The target is the sulfurtransferase TusA family protein from Acetobacteraceae bacterium.

Target sequence: MLSFMPHHTPKNIPTAFLDARKLRCPMPSVHLRMKLDHLVPGQTLEMLGCGETALSNAKTLLAMLHYPAPETLSHDTKTDEWKILIPAKRA

Starting minibinder sequence: LKELIKKLKKILKEIEEEIDEDDEDERIIKKLIKPFERLVDRIEESGGEDSEKTEKILKGMLKMAKQMLEWVKEEKKRRRRRRKKQKK

Backbone model:
């Protein structure tokens, strides 16, 4: 059902990565916005962060920009580290 | 809802007044403010439709805006300290 990318670079487009664990809020979301602006069309993004505040801010920003809800890949409740997968925006 | 919008608009104005356009991080914050302002304007125009979802988004936006203002004020304080130490 899912088709390949138009320029024949199929599933090998690497997922972009943002590690925002060391950034104090709101800088994780600020860096997320910058990273989103540089994604290749169709590229997904993995974001690593800490804390409920940073996660809530990221979800709010994605909703503001009309992204689908991100998928939580992991959430370590002891360290409060989380990883989300941000799907490609469909414009 | 109107109180959240008022508070958010006030904080966004304060952020713009504090931003130093020479700093790259603060320029990125300025870019982020534009979507905040646009969404607030749309919510005001619609009269606050779907108030539960709208309220959640506005609360999240307000929280982020407060954090941005605090960050910018701290950065401005750091820059004043660096300027006083310009004698290298």
């Amino acid at each position: 059902m899912l088709s390949f990318m138009p320029h024949h670079t199929p599933k090998n487009i690497p997922t972009a990565f943002l590690d925002a664990r060391k950034l104090r809020c709101p800088m994780p979301s600020v860096h997320l916005r910058m990273k989103l602006d540089h994604l290749v069309p169709g590229q997904t993004l993995e974001m690593l962060g800490c804390g409920e505040t940073a996660l809530s801010n990221a979800k709010t920003l994605l909703a503001m920009l009309h992204y689908p809800a991100p998928e939580t890949l992991s959430h370590d409740t002891k360290t409060d580290e989380w990883k989300i997968l941000i799907p490609a925006k469909r414009a | 809802l109107k109180e959240l919008i008022k508070k958010l608009k006030k904080i966004l104005k304060e952020i713009e007044e504090e931003i130093d356009e020479d700093d790259e991080d603060e320029r990125i914050i300025k870019k982020l403010i534009k979507p905040f302002e646009r969404l607030v304007d749309r919510i005001e125009e619609s009269g606050g439709e779907d108030s539960e979802k709208t309220e959640k988004i506005l609360k999240g936006m307000l929280k982020m805006a407060k954090q941005m203002l605090e960050w910018v004020k701290e950065e401005k304080k750091r820059r004043r300290r660096r300027r006083k130490k310009q004698k290298k």

All structures and binding outcomes here are computed, not measured.

## Trial 1: position 67

In essence, p.Gln67Asn reduces predicted binding. In the binder's third helix, Gln67 rests against target Pro26 and hydrogen-bonds to target Asn57. Asparagine offers the same amide on a shorter arm, which may fit less well, but the variant cannot be placed reliably. The starting design remains the incumbent.

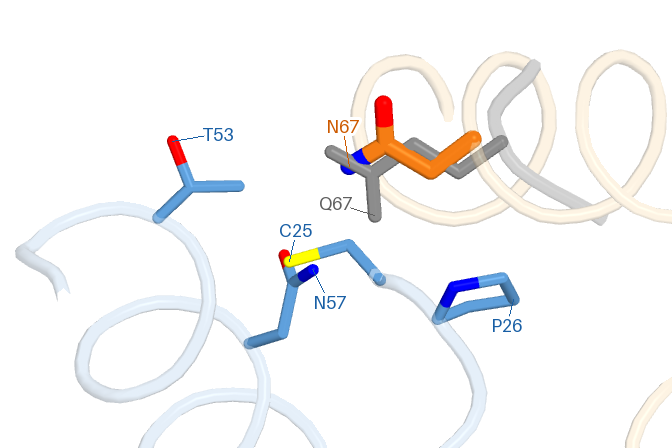
The p.Gln67Asn site, with the old side chain gray, the new one orange, and target Cys25, Pro26, Thr53 and Asn57 blue. Dashes in these pictures mark polar contacts in a single prediction; only those that persist from model to model count as bonds in the text.

## Trial 2: positions 36 and 64

The p.Phe36Leu + p.Met64Glu variant is dropped, as it is predicted to bind far worse. Binder Phe36, in helix 2, meets target Met64, while the binder's own Met64, in helix 3, lies against target Asn57 and Thr60. Shrinking one or charging the other could spoil packing, but their effects are inseparable and the new pose is uncertain.

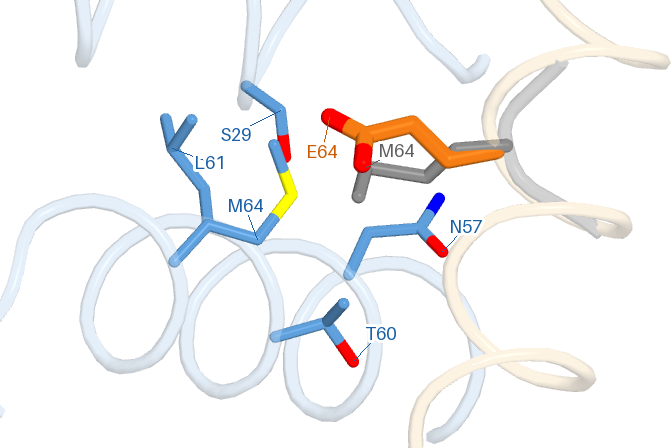
The p.Met64Glu change, laid onto the incumbent's pose, with target Ser29, Asn57, Thr60, Leu61 and Met64.

## Trial 3: position 31

The predicted effect of p.Lys31Glu on binding is about neutral. This helix 2 lysine has no steady partner, and glutamate only grazes target Arg33, apparently too lightly for opposite charges to help. Lysine stays.

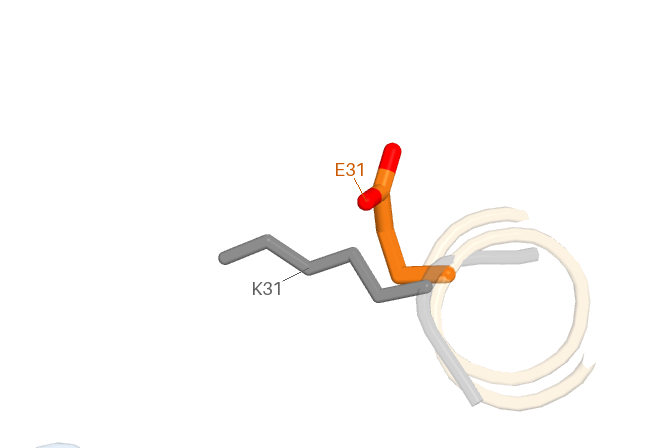
The p.Lys31Glu site, with no target residue close enough to draw.

## Trial 4: position 63

The call for p.Lys63Gln is that modelled binding is roughly flat. Both side chains merely brush target Thr53 and Asn57 from helix 3, so the charge seems unimportant. The incumbent stands.

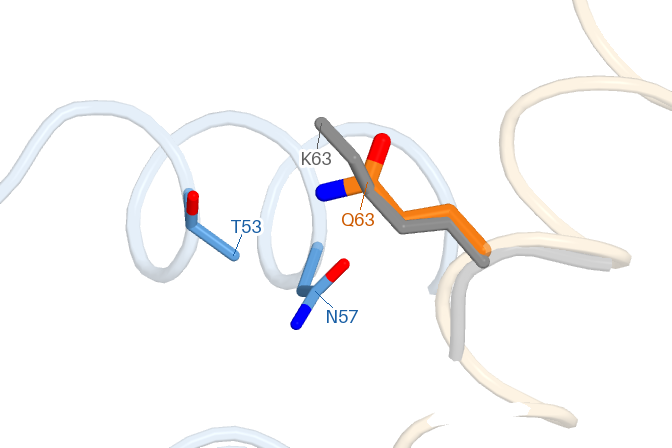
The p.Lys63Gln change beside target Thr53 and Asn57.

## Trial 5: positions 32 and 67

Here p.Leu32Tyr + p.Gln67Tyr is examined, and predicted binding is diminished. Binder Leu32, in helix 2, sits against target Val30, and binder Gln67 engages target Pro26 and Asn57. Bulky rings may crowd either site, but no dependable pose emerges and neither change can be singled out. Both are discarded.

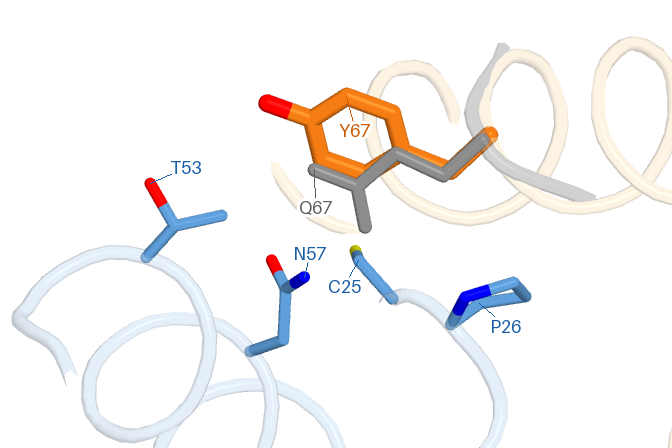
The p.Gln67Tyr change with target Cys25, Pro26, Thr53 and Asn57.

## Trial 6: positions 35 and 57

For p.Pro35Thr + p.Ile57Leu, the computed verdict is stronger binding. In helix 2, proline scarcely reaches target Arg33 and Met64, whereas threonine hydrogen-bonds to that arginine. In helix 3, isoleucine skims target Thr60, whereas leucine settles against target Ala63 and Met64. Removing proline may also steady the helix. Either change could be responsible, and both enter the new incumbent.

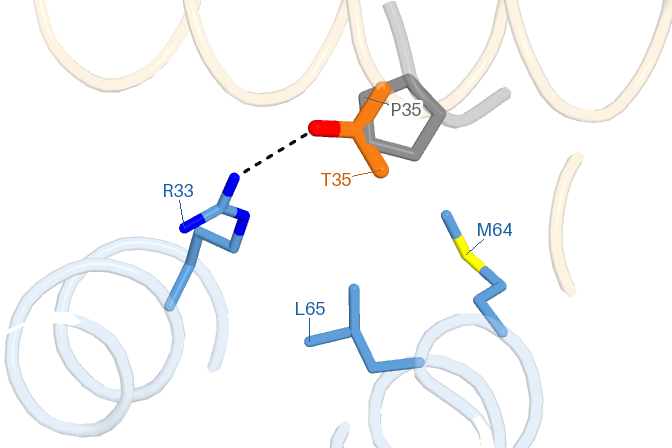
The p.Pro35Thr change with target Arg33, Met64 and Leu65.

## Trial 7: position 61

What p.Met61Tyr does is reduce predicted binding. This helix 3 methionine leans on target Met64; tyrosine keeps that contact and adds target Thr60. The contacts do not explain the loss, though a flexible chain may fit better than a rigid ring. Methionine stays.

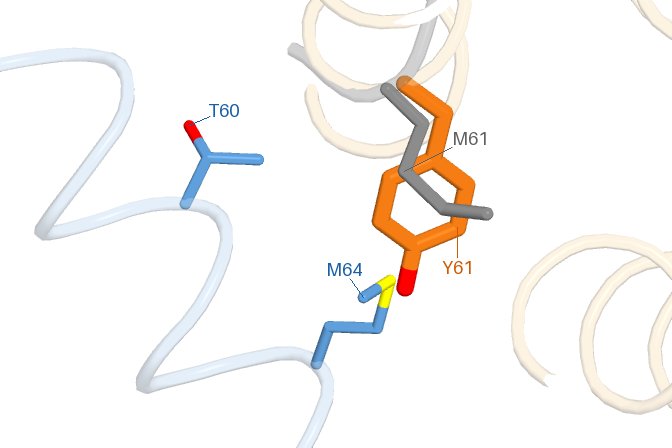
The p.Met61Tyr change beside target Thr60 and Met64.

## Trial 8: position 39

The p.Leu39Gln variant is a keeper: it is predicted to bind better and becomes the incumbent. Both residues press on target Met64 from helix 2, leaving the gain unexplained. Perhaps glutamine preserves the packing while better tolerating nearby water.

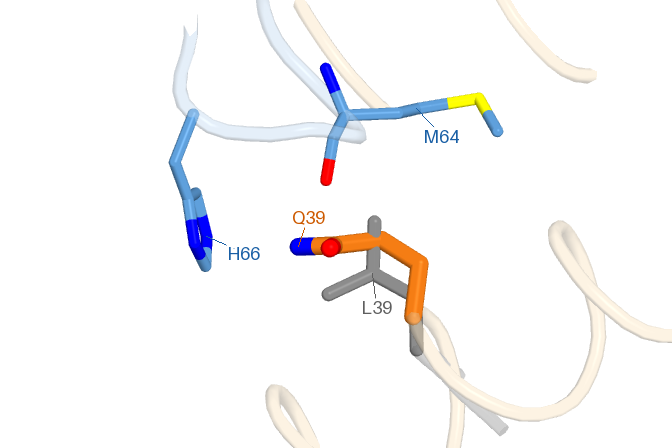
The p.Leu39Gln change beside target Met64 and His66.

## Trial 9: position 67

On this incumbent, the predicted effect of p.Gln67Asn on binding is negative. Asparagine retains both the contact with target Pro26 and the hydrogen bond to target Asn57. However, binder Thr35 loses its packing against target Met64, and binder Met64 trades target Thr60 for Ser29. Accommodating the shorter amide may shift the interface. Glutamine stays.

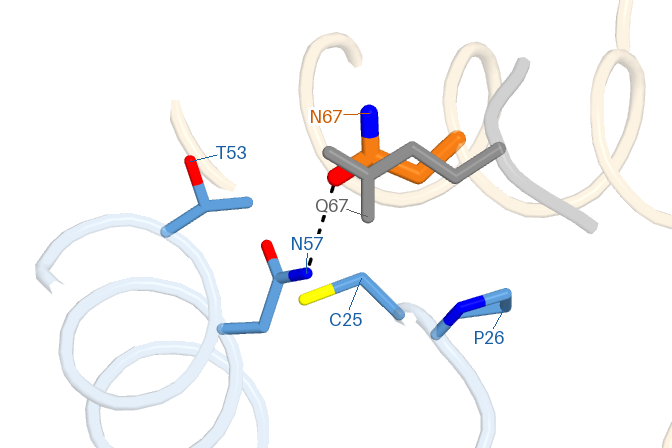
The p.Gln67Asn change with target Cys25, Pro26, Thr53 and Asn57.

## Trial 10: position 36

For p.Phe36His, the call is essentially flat predicted binding. Either ring contacts target Met64, suggesting some tolerance for polarity. Binder Glu24, Ile28 and Leu32 gain contacts with target Met34, Arg33 and Leu61, respectively, without evident benefit. Phenylalanine stays.

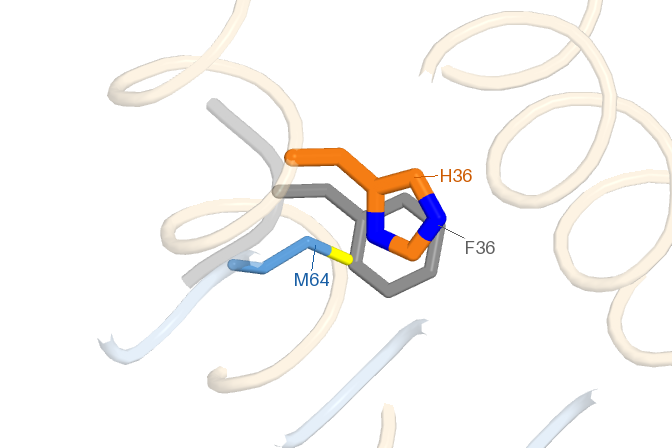
The p.Phe36His change beside target Met64.

## Trial 11: position 71

Next p.Trp71Asp is examined, and modelled binding is greatly diminished. The helix 3 tryptophan covers target Pro26 and Met27; aspartate reaches only the proline. Binder Asp25 loses its hydrogen bond to target His31, and binder Ile29 and Gln67 lose their packing against target Val30 and Pro26, although binder Leu32 gains target Ser29. This nonpolar patch probably prefers a broad ring to a small charged group. Tryptophan stays.

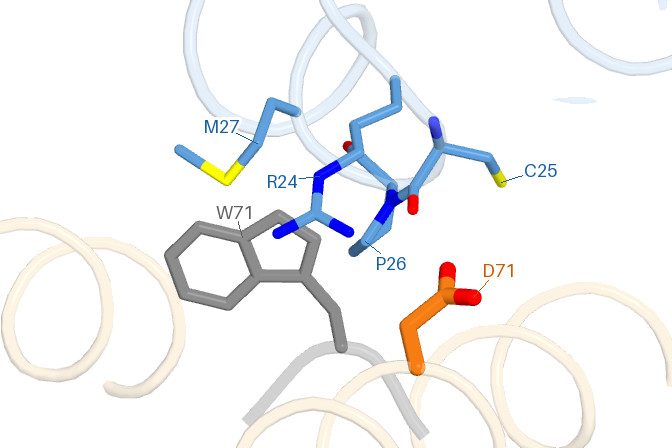
The p.Trp71Asp change with target Arg24, Cys25, Pro26 and Met27.

## Trial 12: position 28

The verdict on p.Ile28Leu is that it stabilizes predicted binding. Both isomers contact target Val30 and Met34 from helix 2, but binder Ile29, Thr35 and Leu57 pick up packing against target Met27, Arg33 and Met64, respectively. Moving the side chain's branch away from the backbone may seat the helix better. This variant becomes the incumbent.

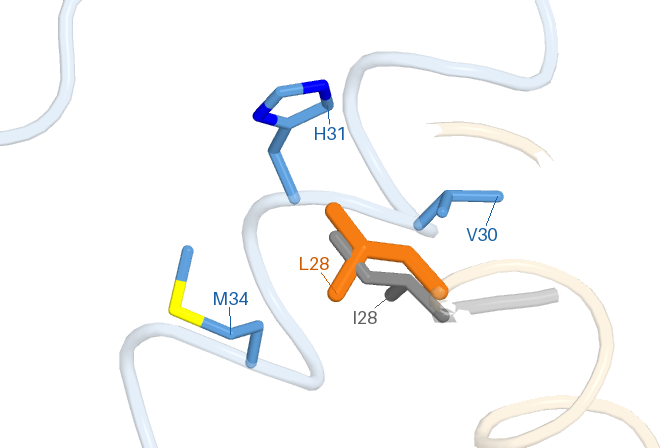
The p.Ile28Leu change with target Val30, His31 and Met34.

## Trial 13: positions 67 and 85

Put simply, p.Gln67Asn + p.Lys85Leu sharply reduces predicted binding. Asparagine still meets target Pro26 but lacks the hydrogen bond to target Asn57, a plausible cost. Binder position 85, late in helix 3, has no steady partner either way, and binder Lys31 leaves the vicinity of like-charged target Arg33. These contacts do not account for the size of the drop. Neither change is kept.

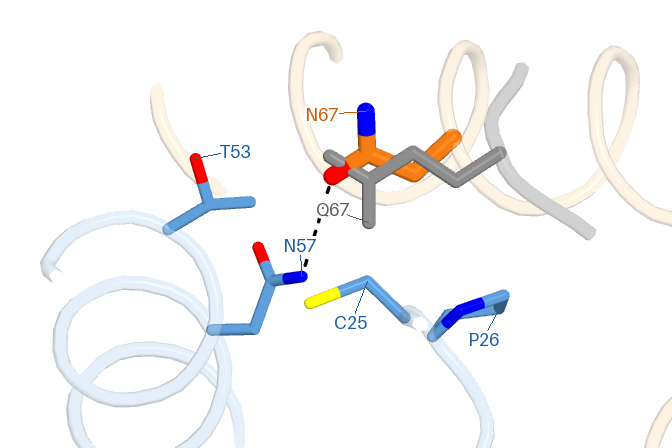
The p.Gln67Asn site among target Cys25, Pro26, Thr53 and Asn57.

## Trial 14: position 67

The lone p.Gln67Asn variant is dropped, with weaker predicted binding. Again it holds target Pro26 but loses the bond to target Asn57, and a new contact between binder Leu28 and target His31 does not compensate. The milder decline suggests that p.Lys85Leu adds to the loss in trial 13.

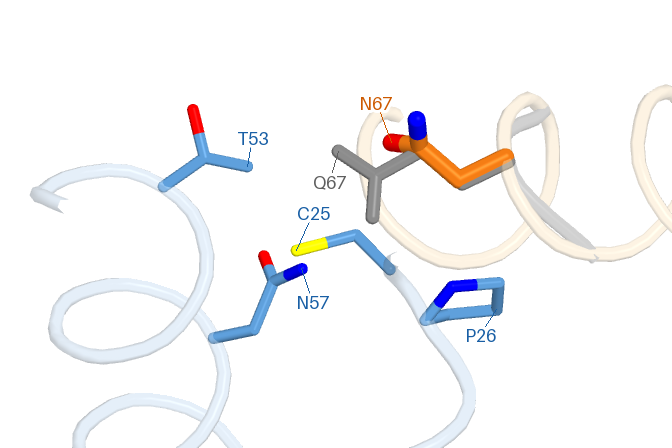
The p.Gln67Asn change near target Cys25, Pro26, Thr53 and Asn57.

## Trial 15: position 29

The effect of p.Ile29His on computed binding is negative. In helix 2, isoleucine spans target Met27 and Val30, while histidine keeps only the valine. Binder Asp25 also loses target Met27, and binder Leu57 loses target Met64. An aliphatic chain likely suits this greasy surface better than a polar ring. Isoleucine stays.

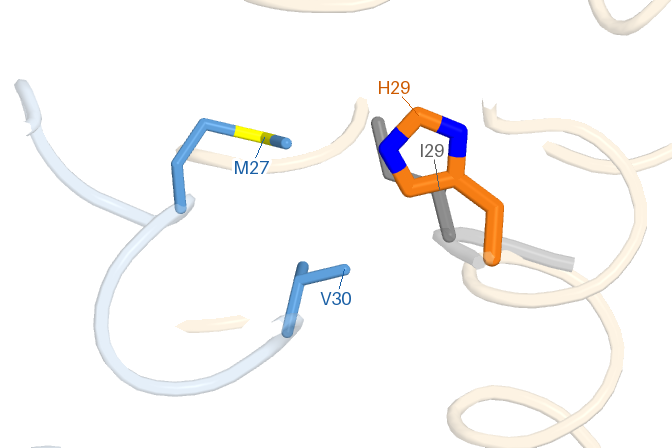
The p.Ile29His change beside target Met27 and Val30.

## Trial 16: positions 42 and 67

The call for p.Arg42Glu + p.Gln67Asn is that predicted binding is down. In helix 2, arginine only skirts target Met64 and His66, whereas glutamate hydrogen-bonds to that histidine. Meanwhile, binder Asn67 hardly reaches target Pro26, Thr53 and Asn57. Losing glutamine's contacts may outweigh the new bond. The incumbent stands.

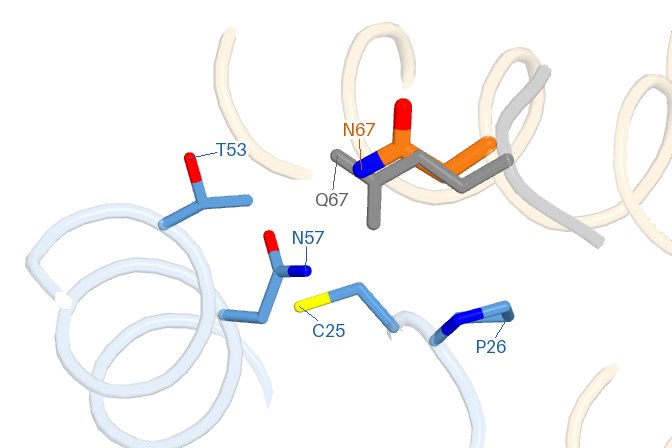
The p.Gln67Asn site with target Cys25, Pro26, Thr53 and Asn57.

## Trial 17: position 42

Here p.Arg42Glu is examined alone, and predicted binding is largely unaffected. Glutamate now just grazes target His66, much as arginine does, so the hydrogen bond seems unreliable. This points to p.Gln67Asn as the liability in trial 16. Arginine stays.

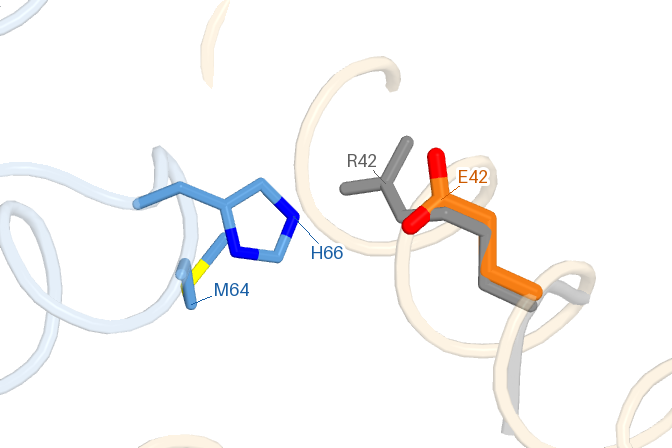
The p.Arg42Glu change beside target Met64 and His66.

## Trial 18: position 78

For p.Arg78Met, the computed verdict on binding is about neutral. This helix 3 arginine lies near target Arg24, also positive. Methionine removes that pairing but finds no steady contact, suggesting that the repulsion costs little. The incumbent stands.

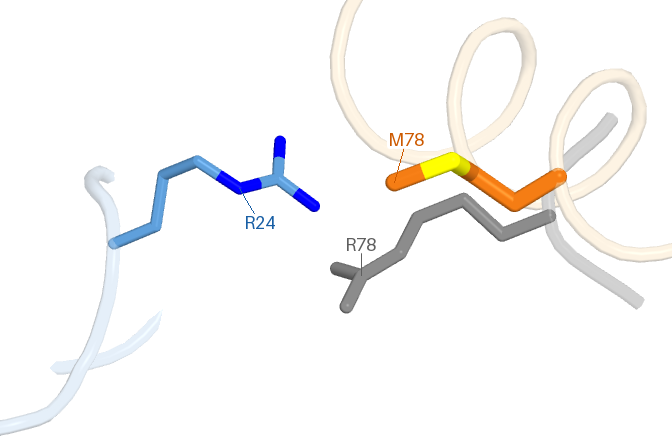
The p.Arg78Met change beside target Arg24.

## The resulting design

The best design carries p.Ile28Leu + p.Pro35Thr + p.Leu39Gln + p.Ile57Leu. It is predicted to bind far better than the start, with a confidently modelled interface.

Final sequence: LKELIKKLKKILKEIEEEIDEDDEDERLIKKLIKTFERQVDRIEESGGEDSEKTEKLLKGMLKMAKQMLEWVKEEKKRRRRRRKKQKK

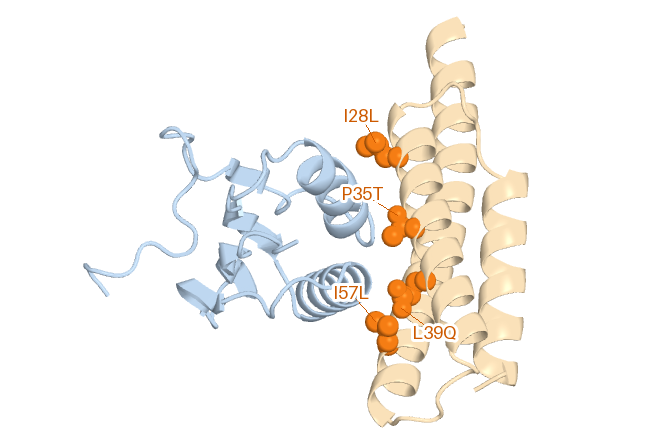
The whole final complex, with the target pale blue, the binder pale orange and side chains that differ from the start as orange spheres.

The predictions favor nonpolar cover for target Pro26, Met27, Val30 and Met34, supplied by the binder's large Trp71 ring, Met68, and aliphatic Leu28, Ile29 and Leu32. Around target Met64, they favor binder Gln39, flexible Met61 and either phenylalanine or histidine at 36. Binder Thr35 and Leu57 are supported as a pair, bringing a hydrogen bond to target Arg33 and further packing. Target Asn57 is best served by binder Gln67, with binder Met64 alongside.

In the binder, the predictions argue against shortening Gln67, or placing aspartate at 71, histidine at 29 or tyrosine at 61. Tyrosines at 32 and 67, and leucine at 36 with glutamate at 64, are disfavored as pairs. The charge changes tried at peripheral positions 31, 42, 63 and 78 make little predicted difference.